The target is a helix-turn-helix transcriptional regulator from Serratia.

Target sequence: MSINIKVITENYYFFIGIKEYLQNDEREVSHIDFHELNSTPRNNLKSDDVYIFYTLNYINEILLLISTNPLPGRLIVIPVNNRSNFNIAFEKNILLDPHASVKNILDKITEDFEHEKQPIDLQKGKLTKREKTILTHTINGMNATSISQFLCISIKTVYTHRRNAFIKLGGRNMFEVWPVRKEVLRMAIY

Starting binder: PTKEEREQEELLKLLQRFFREAHEEYGGPEGIQGEKDNGVNAALANFKSEKVKEMFLEFVKEELQ

A model of the two together, with the target as the first chain:
């Protein structure tokens, strides 16, 4: 009986390094490219498998957070950097240090496998109706002053809702959210 | 200008406006520095043209004085 470890990354050298360290008779390591992950919304991520998510690109982190599918219960995320907002989007116990060693990864896999894990529910990061509205207007090119006048709320309130929306998406500002605006707009409809 | 060049120029104007709004929201150069620094890098990642990236950087330099 072997543990299936799936490495979700666009960095093939990272995958090879992980495979060389972790692969043995007890552990089978395979690669998932981000393209494959995004094109497989119907694929069930297996609850017994361990998933390691690694990227150097903020866009792929946001895409992971706005996925419509439940995340696997045994998920290890190596973030681009140590941002407190990103920790709010993910539970702290699934995040490793951005400079985590392969030993740190193995230790986390061992710890996680000793416990049953449930699929990760991102309900905590769900946008409110007001947040969706303000974010949609922002993406469509309205400035904060225009949004505040349109909605009859203070500009400070617009900024607060917009900031909260960015935090929930795992982004820090509109620049990081802009590349995934189509996915965000789809989420806002729902 | 090509369609791509036109789209990049329009994106430049939009992201310059987002930068000004973030600067106003966070209170100038001495606001939340980490978010401003990451904002510039994130904005640059949206551009395909090195020329447009340079234009955005010059804009940021002028806004921060």
């Amino acid at each position: 009986m072997s543990i299936n470890i799936k490495v979700i990354t666009e960095n093939y050298y990272f995958f090879i390094g992980i495979k060389e360290y972790l692969q043995n008779d007890e552990r089978e390591v395979s690669h998932i490219d981000f393209h494959e992950l995004n094109s497989t919304p119907r694929n069930n991520l297996k609850s017994d498998d361990v998933y390691i998510f690694y990227t150097l690109n903020y866009i792929n982190e946001i895409l992971l957070l706005i996925s419509t599918n439940p995340l696997p219960g045994r998920l290890i995320v190596i973030p681009v950097n140590n941002r407190s907002n990103f920790n709010i989007a993910f539970e702290k116990n699934i995040l490793l240090d951005p400079h985590a060693s392969v030993k740190n990864i193995l230790d986390k896999i061992t710890e996680d496998f000793e416990h049953e894990k449930q699929p990760i529910d991102l309900q905590k990061g769900k946008l409110t109706k007001r947040e969706k509205t303000i974010l949609t207007h922002t993406i469509n090119g309205m400035n904060a002053t225009s949004i505040s006048q349109f909605l009859c709320i203070s500009i400070k309130t617009v900024y607060t809702h917009r900031r909260n929306a960015f935090i929930k998406l795992g982004g820090r500002n509109m620049f990081e959210v802009w590349p995934v605006r189509k996915e965000v707009l789809r989420m806002a409809i729902y | 200008p090509t369609k791509e060049e036109r789209e990049q120029e329009e994106l430049l104007k939009l992201l310059q406006r987002f930068f000004r709004e973030a600067h106003e929201e966070y209170g100038g150069p001495e606001g939340i520095q980490g978010e401003k620094d990451n904002g510039v890098n994130a904005a640059l990642a949206n551009f395909k043209s090195e020329k447009v990236k340079e234009m955005f950087l010059e804009f940021v330099k002028e806004e921060l004085q």

However plausible they look, all structures and binding effects here are computed, not measured.

Ala43→Phe is, in short, a predicted setback. Ala43, on the binder's second helix, sits against target Phe175, and with a ring in its place the binder has no reliable modelled position. There is probably too little room for so large a side chain. The starting design remains the current lead.

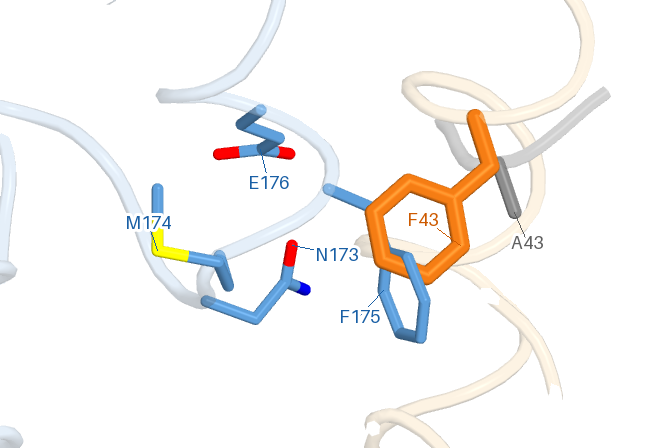
Ala43→Phe laid onto the earlier pose near target Phe175 and Glu176, with the old side chain gray, the new one orange and target residues blue. Here and below, any dashes link polar atoms that lie close in one sampled model; some don't hold up in repeat predictions, and the text doesn't count them.

Carrying Gly39→Gln, the binder is predicted to bind more strongly than the current lead. Gly39, also on the second helix, only grazes target Asn173 and Phe175, whereas glutamine packs against both. Binder Phe18 also picks up target Trp178. The new side chain likely fills a gap, and glutamine generally suits a helix better than glycine does. This variant becomes the current lead.

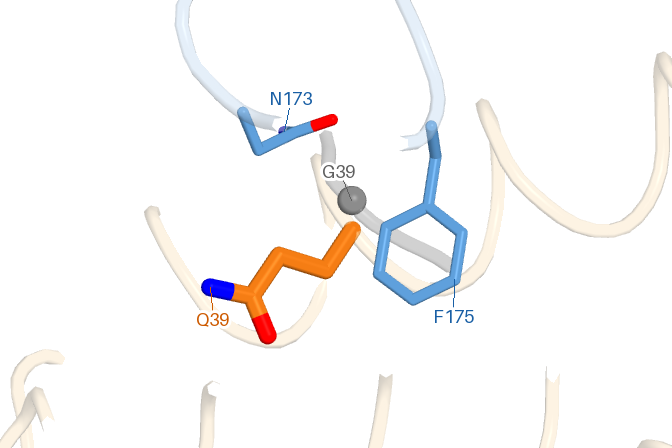
Gly39→Gln beside target Asn173 and Phe175.

As a result of Phe18→Asn, much of the predicted affinity is lost. Phe18, on the binder's first helix, lies against target Thr138, Met174, Phe175 and Trp178. A small polar amide is presumably a poor cover for this mostly hydrophobic patch, and the variant cannot be placed on the target with confidence.

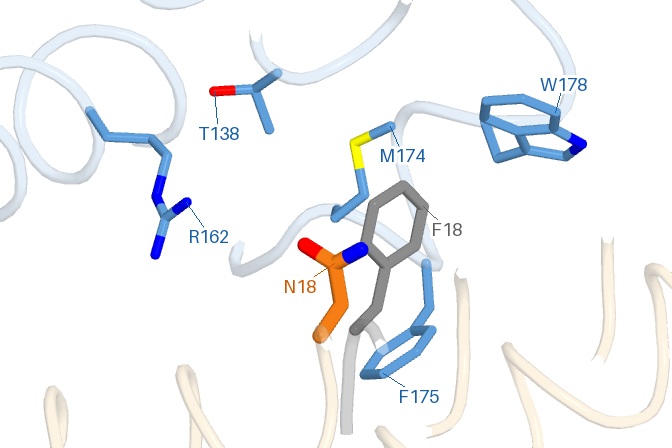
Phe18→Asn with target Thr138, Met174, Phe175 and Trp178.

The computed outcome of Glu21→Pro/Ala43→Ser is a large loss of binding. In the current lead, first-helix Glu21 touches target Asn143 and Ala144, hydrogen-bonds to the Ala144 backbone and forms a salt bridge with target Arg162. Proline cannot supply those polar bonds and tends to disrupt helices, while serine puts a hydroxyl next to target Phe175. No dependable complex emerges, and either substitution could contribute.

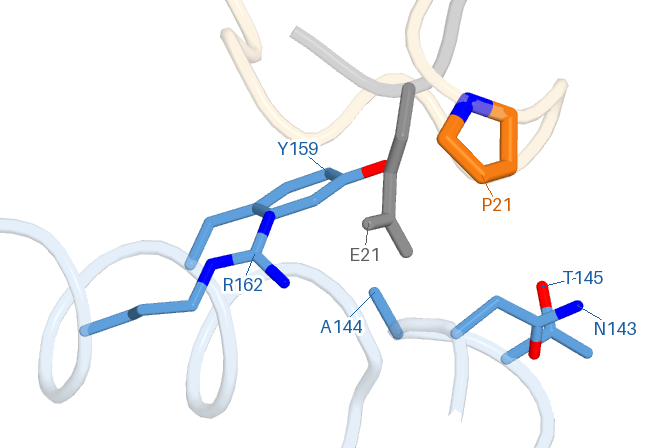
Glu21→Pro laid onto the earlier pose near target Asn143, Ala144 and Arg162.

In terms of predicted binding, Leu14→Trp/Ala43→Phe is a big step backward from the current lead. Binder Leu14, on the first helix, rests on target Trp178, and binder Ala43 on target Phe175. Enlarging both leaves the binding mode unresolved, perhaps through crowding. Phe43 is already unfavorable in the starting design, so the loss cannot be pinned on the tryptophan alone.

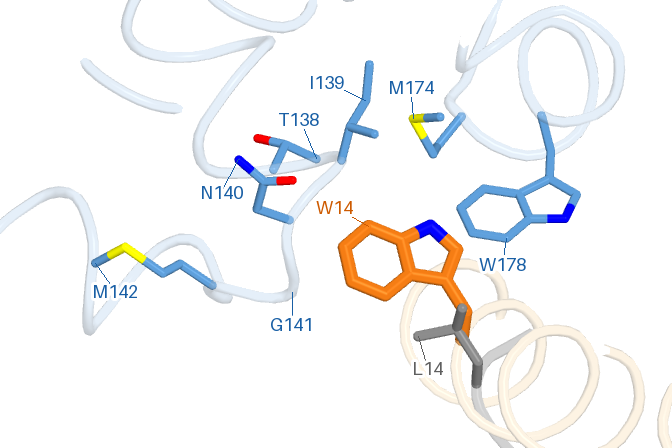
Leu14→Trp near target Ile139, Gly141 and Trp178.

What Asn46→Leu does, basically, is sharply reduce predicted binding. Asn46, on the binder's second helix, hydrogen-bonds to the backbone of target Phe175 while nestling against target Trp178 and Pro179. Leucine is similar in size but cannot make that bond, which may be why no convincing complex is modelled.

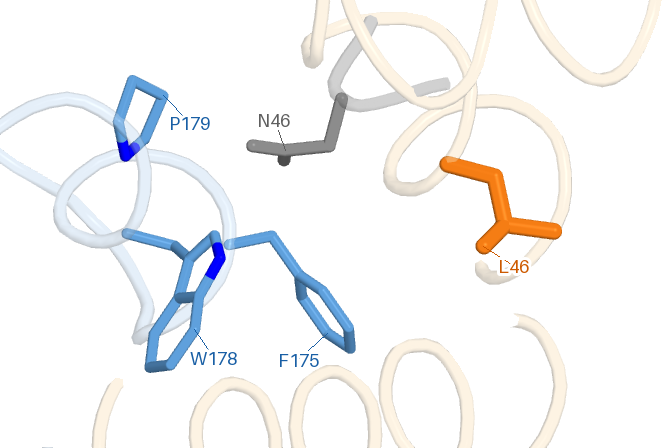
Asn46→Leu laid onto the earlier pose beside target Phe175, Trp178 and Pro179.

The summary for Phe18→Lys is a major predicted setback. The binder gives up the ring that meets target Thr138, Met174, Phe175 and Trp178, and its placement becomes uncertain. Lysine has a long hydrocarbon stem, but burying its charged tip among these residues is probably costly.

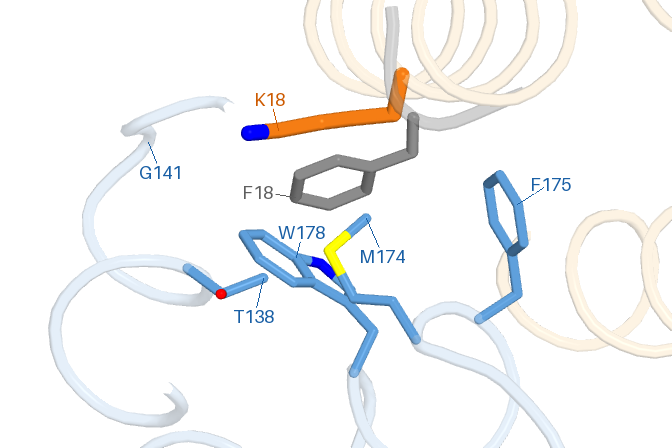
Phe18→Lys with target Thr138, Met174, Phe175 and Trp178.

With Asn46→Ile, the binder is expected to be far weaker than the current lead. Like leucine, isoleucine offers the backbone of target Phe175 no hydrogen bond and yields no trustworthy bound structure. Its branching near the backbone may also fit poorly beside target Trp178 and Pro179.

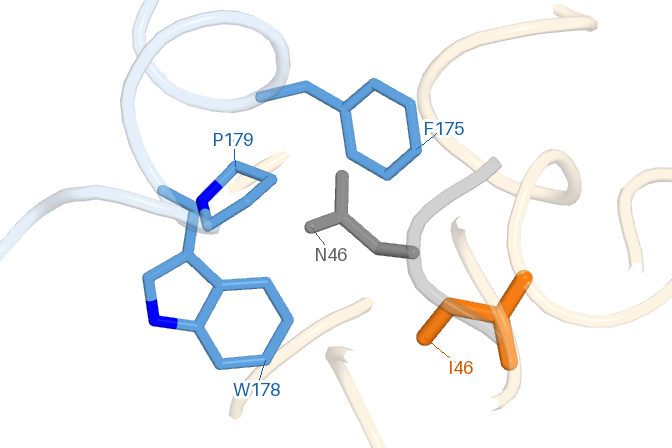
Asn46→Ile beside target Phe175, Trp178 and Pro179.

As a result of Leu14→Tyr, computed affinity falls steeply. Leucine sits against target Trp178, whereas the tyrosine variant has no well-defined place on the target. This substitution comes alone, so it is better evidence that a bulky aromatic ring does not suit binder position 14.

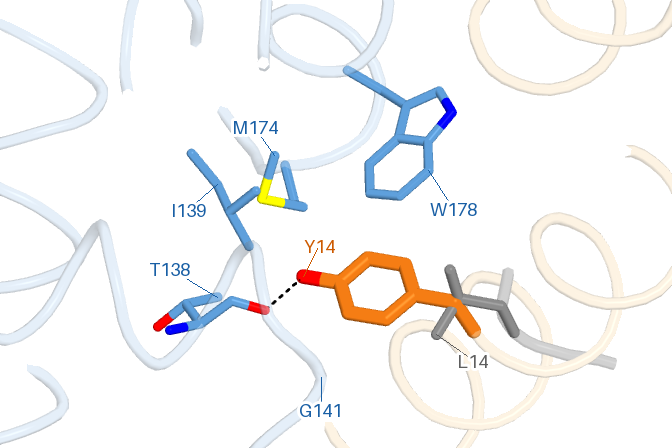
Leu14→Tyr near target Ile139, Gly141 and Trp178.

The predicted outcome of Phe18→Leu/Asn46→Phe is a loss of binding. Binder Leu18 keeps target Met174, Phe175 and Trp178 but no longer reaches Thr138. Binder Phe46 still meets target Trp178 and Pro179, without the backbone hydrogen bond. The whole binder shifts: its Leu15 moves from target Phe175 to Trp178, its Ala22 and Tyr26 meet target Asn173 and Arg172 respectively, and its Glu21 loses target Asn143 and the bond to Ala144. The new contacts apparently fail to repay the lost ones, though the two substitutions cannot be judged separately.

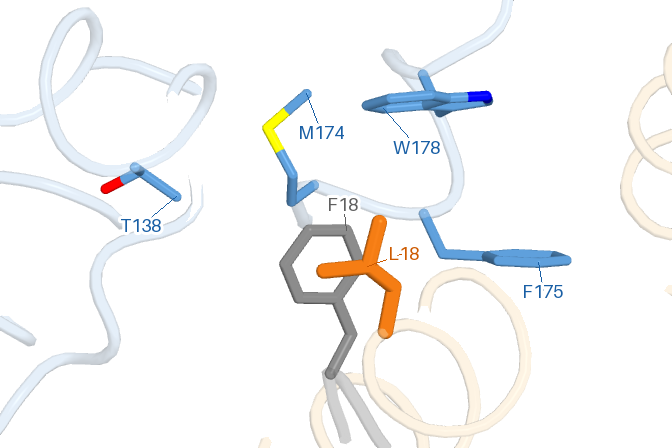
Phe18→Leu with target Thr138, Met174, Phe175 and Trp178.

In terms of modelled binding, Asn38→Glu is neither a gain nor a loss. Asn38, on the binder's second helix, leans on target Arg172, and glutamate forms salt bridges with target Arg83 and Arg172. Their benefit may be offset by the cost of stripping water from the charges. The current lead keeps Asn38.

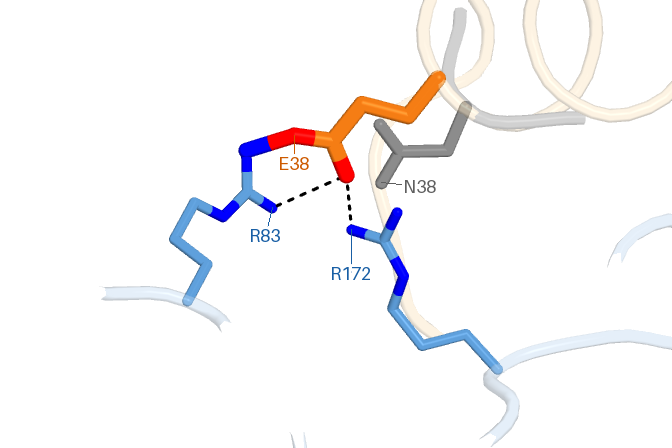
Asn38→Glu with target Arg83 and Arg172.

What Tyr26→Trp does, basically, is leave predicted binding as it was. In the current lead, first-helix Tyr26 only brushes target Arg163 and Arg172, and tryptophan finds no lasting contact. There seems to be little lost and nothing gained, and the substitution is not kept.

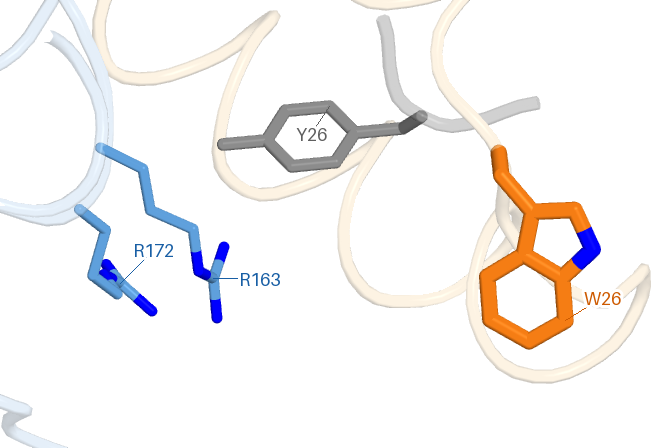
Tyr26→Trp near target Arg163 and Arg172.

Arg17→Met amounts to a predicted improvement. Arg17, on the binder's first helix, hydrogen-bonds to the backbone of target Gly141. Methionine instead lies along Met142 and Asn143 in the same target loop. Close packing by an uncharged side chain may be worth more here than a hydrogen bond for which water competes. This variant becomes the current lead, with Gln39 retained.

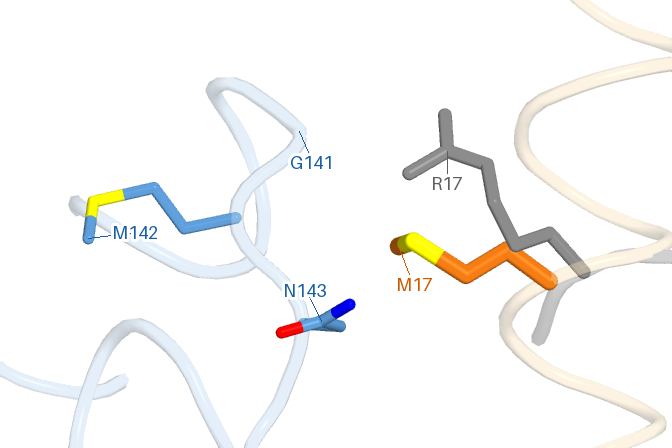
Arg17→Met beside target Gly141, Met142 and Asn143.

Carrying Leu14→Met/Asn46→Asp, the binder is predicted to be weaker than the current lead. Binder Met14 touches target Gly141 and Trp178, just as leucine does. Binder Asp46 trades the bond to the target's Phe175 backbone for a hydrogen bond to Trp178 and a salt bridge with Arg181. The binder shifts, so that its Leu15 leaves target Phe175 for Trp178 and its Glu21 stops packing against target Asn143 and Ala144. Its Ala22 reaches target Asn173, and its Tyr26 bonds to the backbone of target Arg172. The altered contacts make Asp46 the likelier cause, but that is an inference.

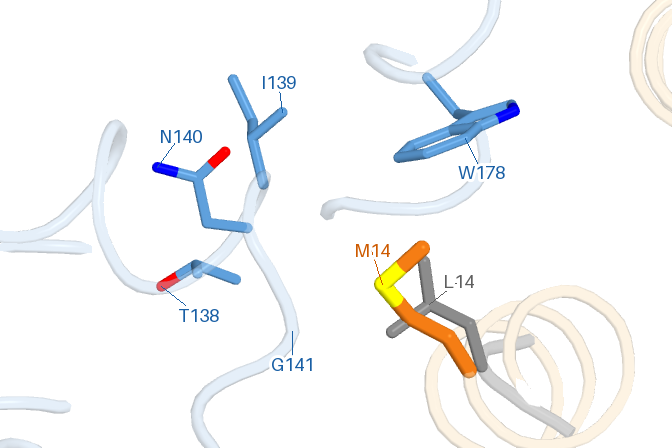
Leu14→Met near target Gly141 and Trp178.

As a result of Leu15→Phe/His23→Val, predicted affinity is gained. Both positions are on the binder's first helix. Leu15 touches only target Phe175, while phenylalanine spans Phe175 and Trp178. Neither histidine nor valine at position 23 holds a contact with the target. Elsewhere, binder Glu21 gains target Tyr159, binder Asn38 hydrogen-bonds to target Arg172, and binder Ala42 meets target Glu176. Broader aromatic packing is a plausible explanation, although an indirect effect of Val23 cannot be excluded. Both substitutions pass into the current lead.

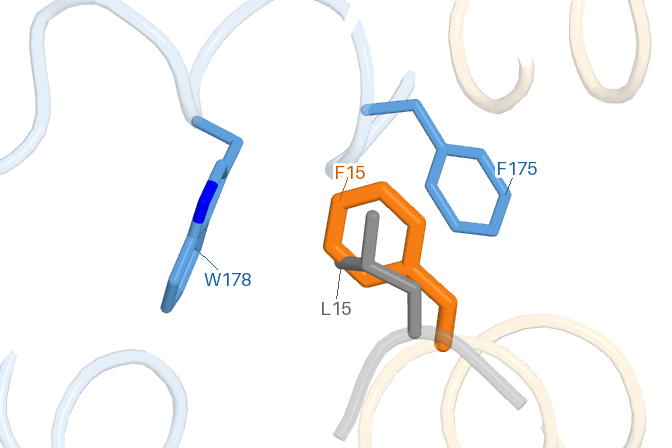
Leu15→Phe beside target Phe175 and Trp178.

The outcome of Asn46→Leu on this newer background is a large loss of computed binding. Binder Asn46 still bonds to the backbone of target Phe175 and touches Trp178 and Pro179, and with leucine the complex is again poorly defined. The extra aromatic packing nearby apparently cannot stand in for the amide.

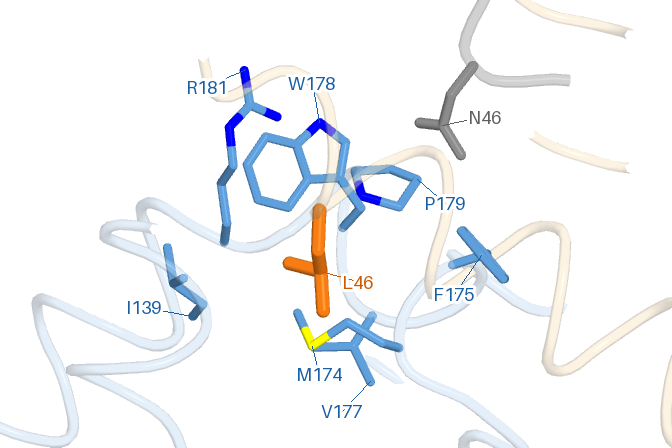
Asn46→Leu laid onto the earlier pose near target Phe175, Trp178, Pro179 and Arg181.

In terms of predicted binding, Glu9→Gln/Tyr26→Lys is an improvement over the current lead. Position 9, on the binder's first helix, has no persistent target contact before or after. Binder Tyr26 rests against target Arg163 in this background, and lysine puts a positive charge near that arginine, which would normally be unfavorable. Binder Ala42 also loses target Glu176. The contacts do not explain the gain, and neither substitution can be credited alone. Both are carried forward.

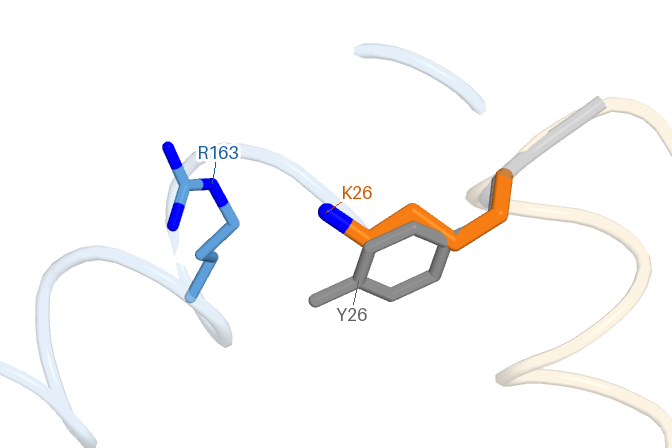
Tyr26→Lys near target Arg163.

What Glu21→Trp does, basically, is greatly reduce expected binding. Binder Glu21 fits against target Asn143, Ala144 and Tyr159, bonding to the Ala144 backbone and pairing with Arg162. Tryptophan is bulky and uncharged, and the variant has no credible bound arrangement. This site probably needs both the size and the charge of glutamate.

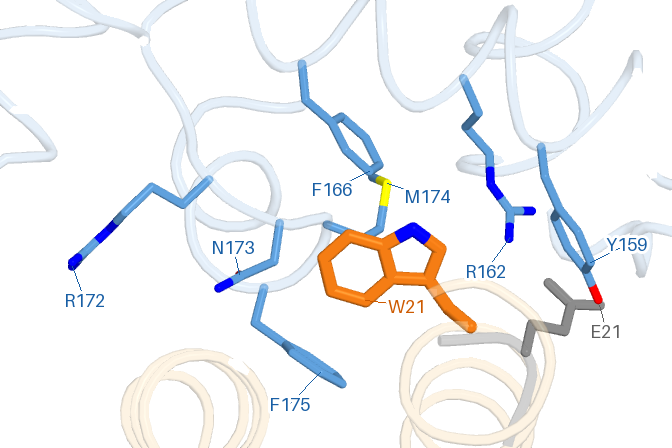
Glu21→Trp laid onto the earlier pose near target Tyr159, Arg162 and Phe166.

The best design overall carries Glu9→Gln/Leu15→Phe/Arg17→Met/His23→Val/Tyr26→Lys/Gly39→Gln. It is predicted to bind far better than the starting design, and its interface is modelled with confidence.

Final binder: PTKEEREQQELLKLFQMFFREAVEEKGGPEGIQGEKDNQVNAALANFKSEKVKEMFLEFVKEELQ

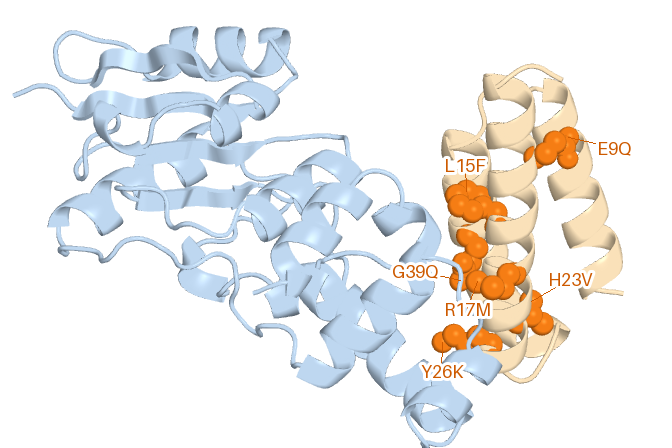
The final complex, with the target pale blue, the binder pale orange and the side chains that differ from the start as orange spheres.

The predictions favor a binder that covers target Phe175 and Trp178 with closely fitted hydrophobic side chains. On the binder's first helix that means phenylalanine at 18, leucine at 14 and probably phenylalanine at 15, supported by Leu11 and Phe19. On its second helix, glutamine suits 39, while 43 is best kept small. Methionine at 17 extends the packing to the target's Met142 loop.

Around this core, they favor binder Glu21, for target Arg162 and the Ala144 backbone, and binder Asn46, for the backbone of target Phe175. Binder positions 26 and 38 look more tolerant, and added salt bridges do not guarantee a predicted gain. The things to avoid in the binder are polar or charged residues at 18, aromatic rings at 14 or 43, and giving up the polar bonds of Glu21 or Asn46 for hydrophobic bulk.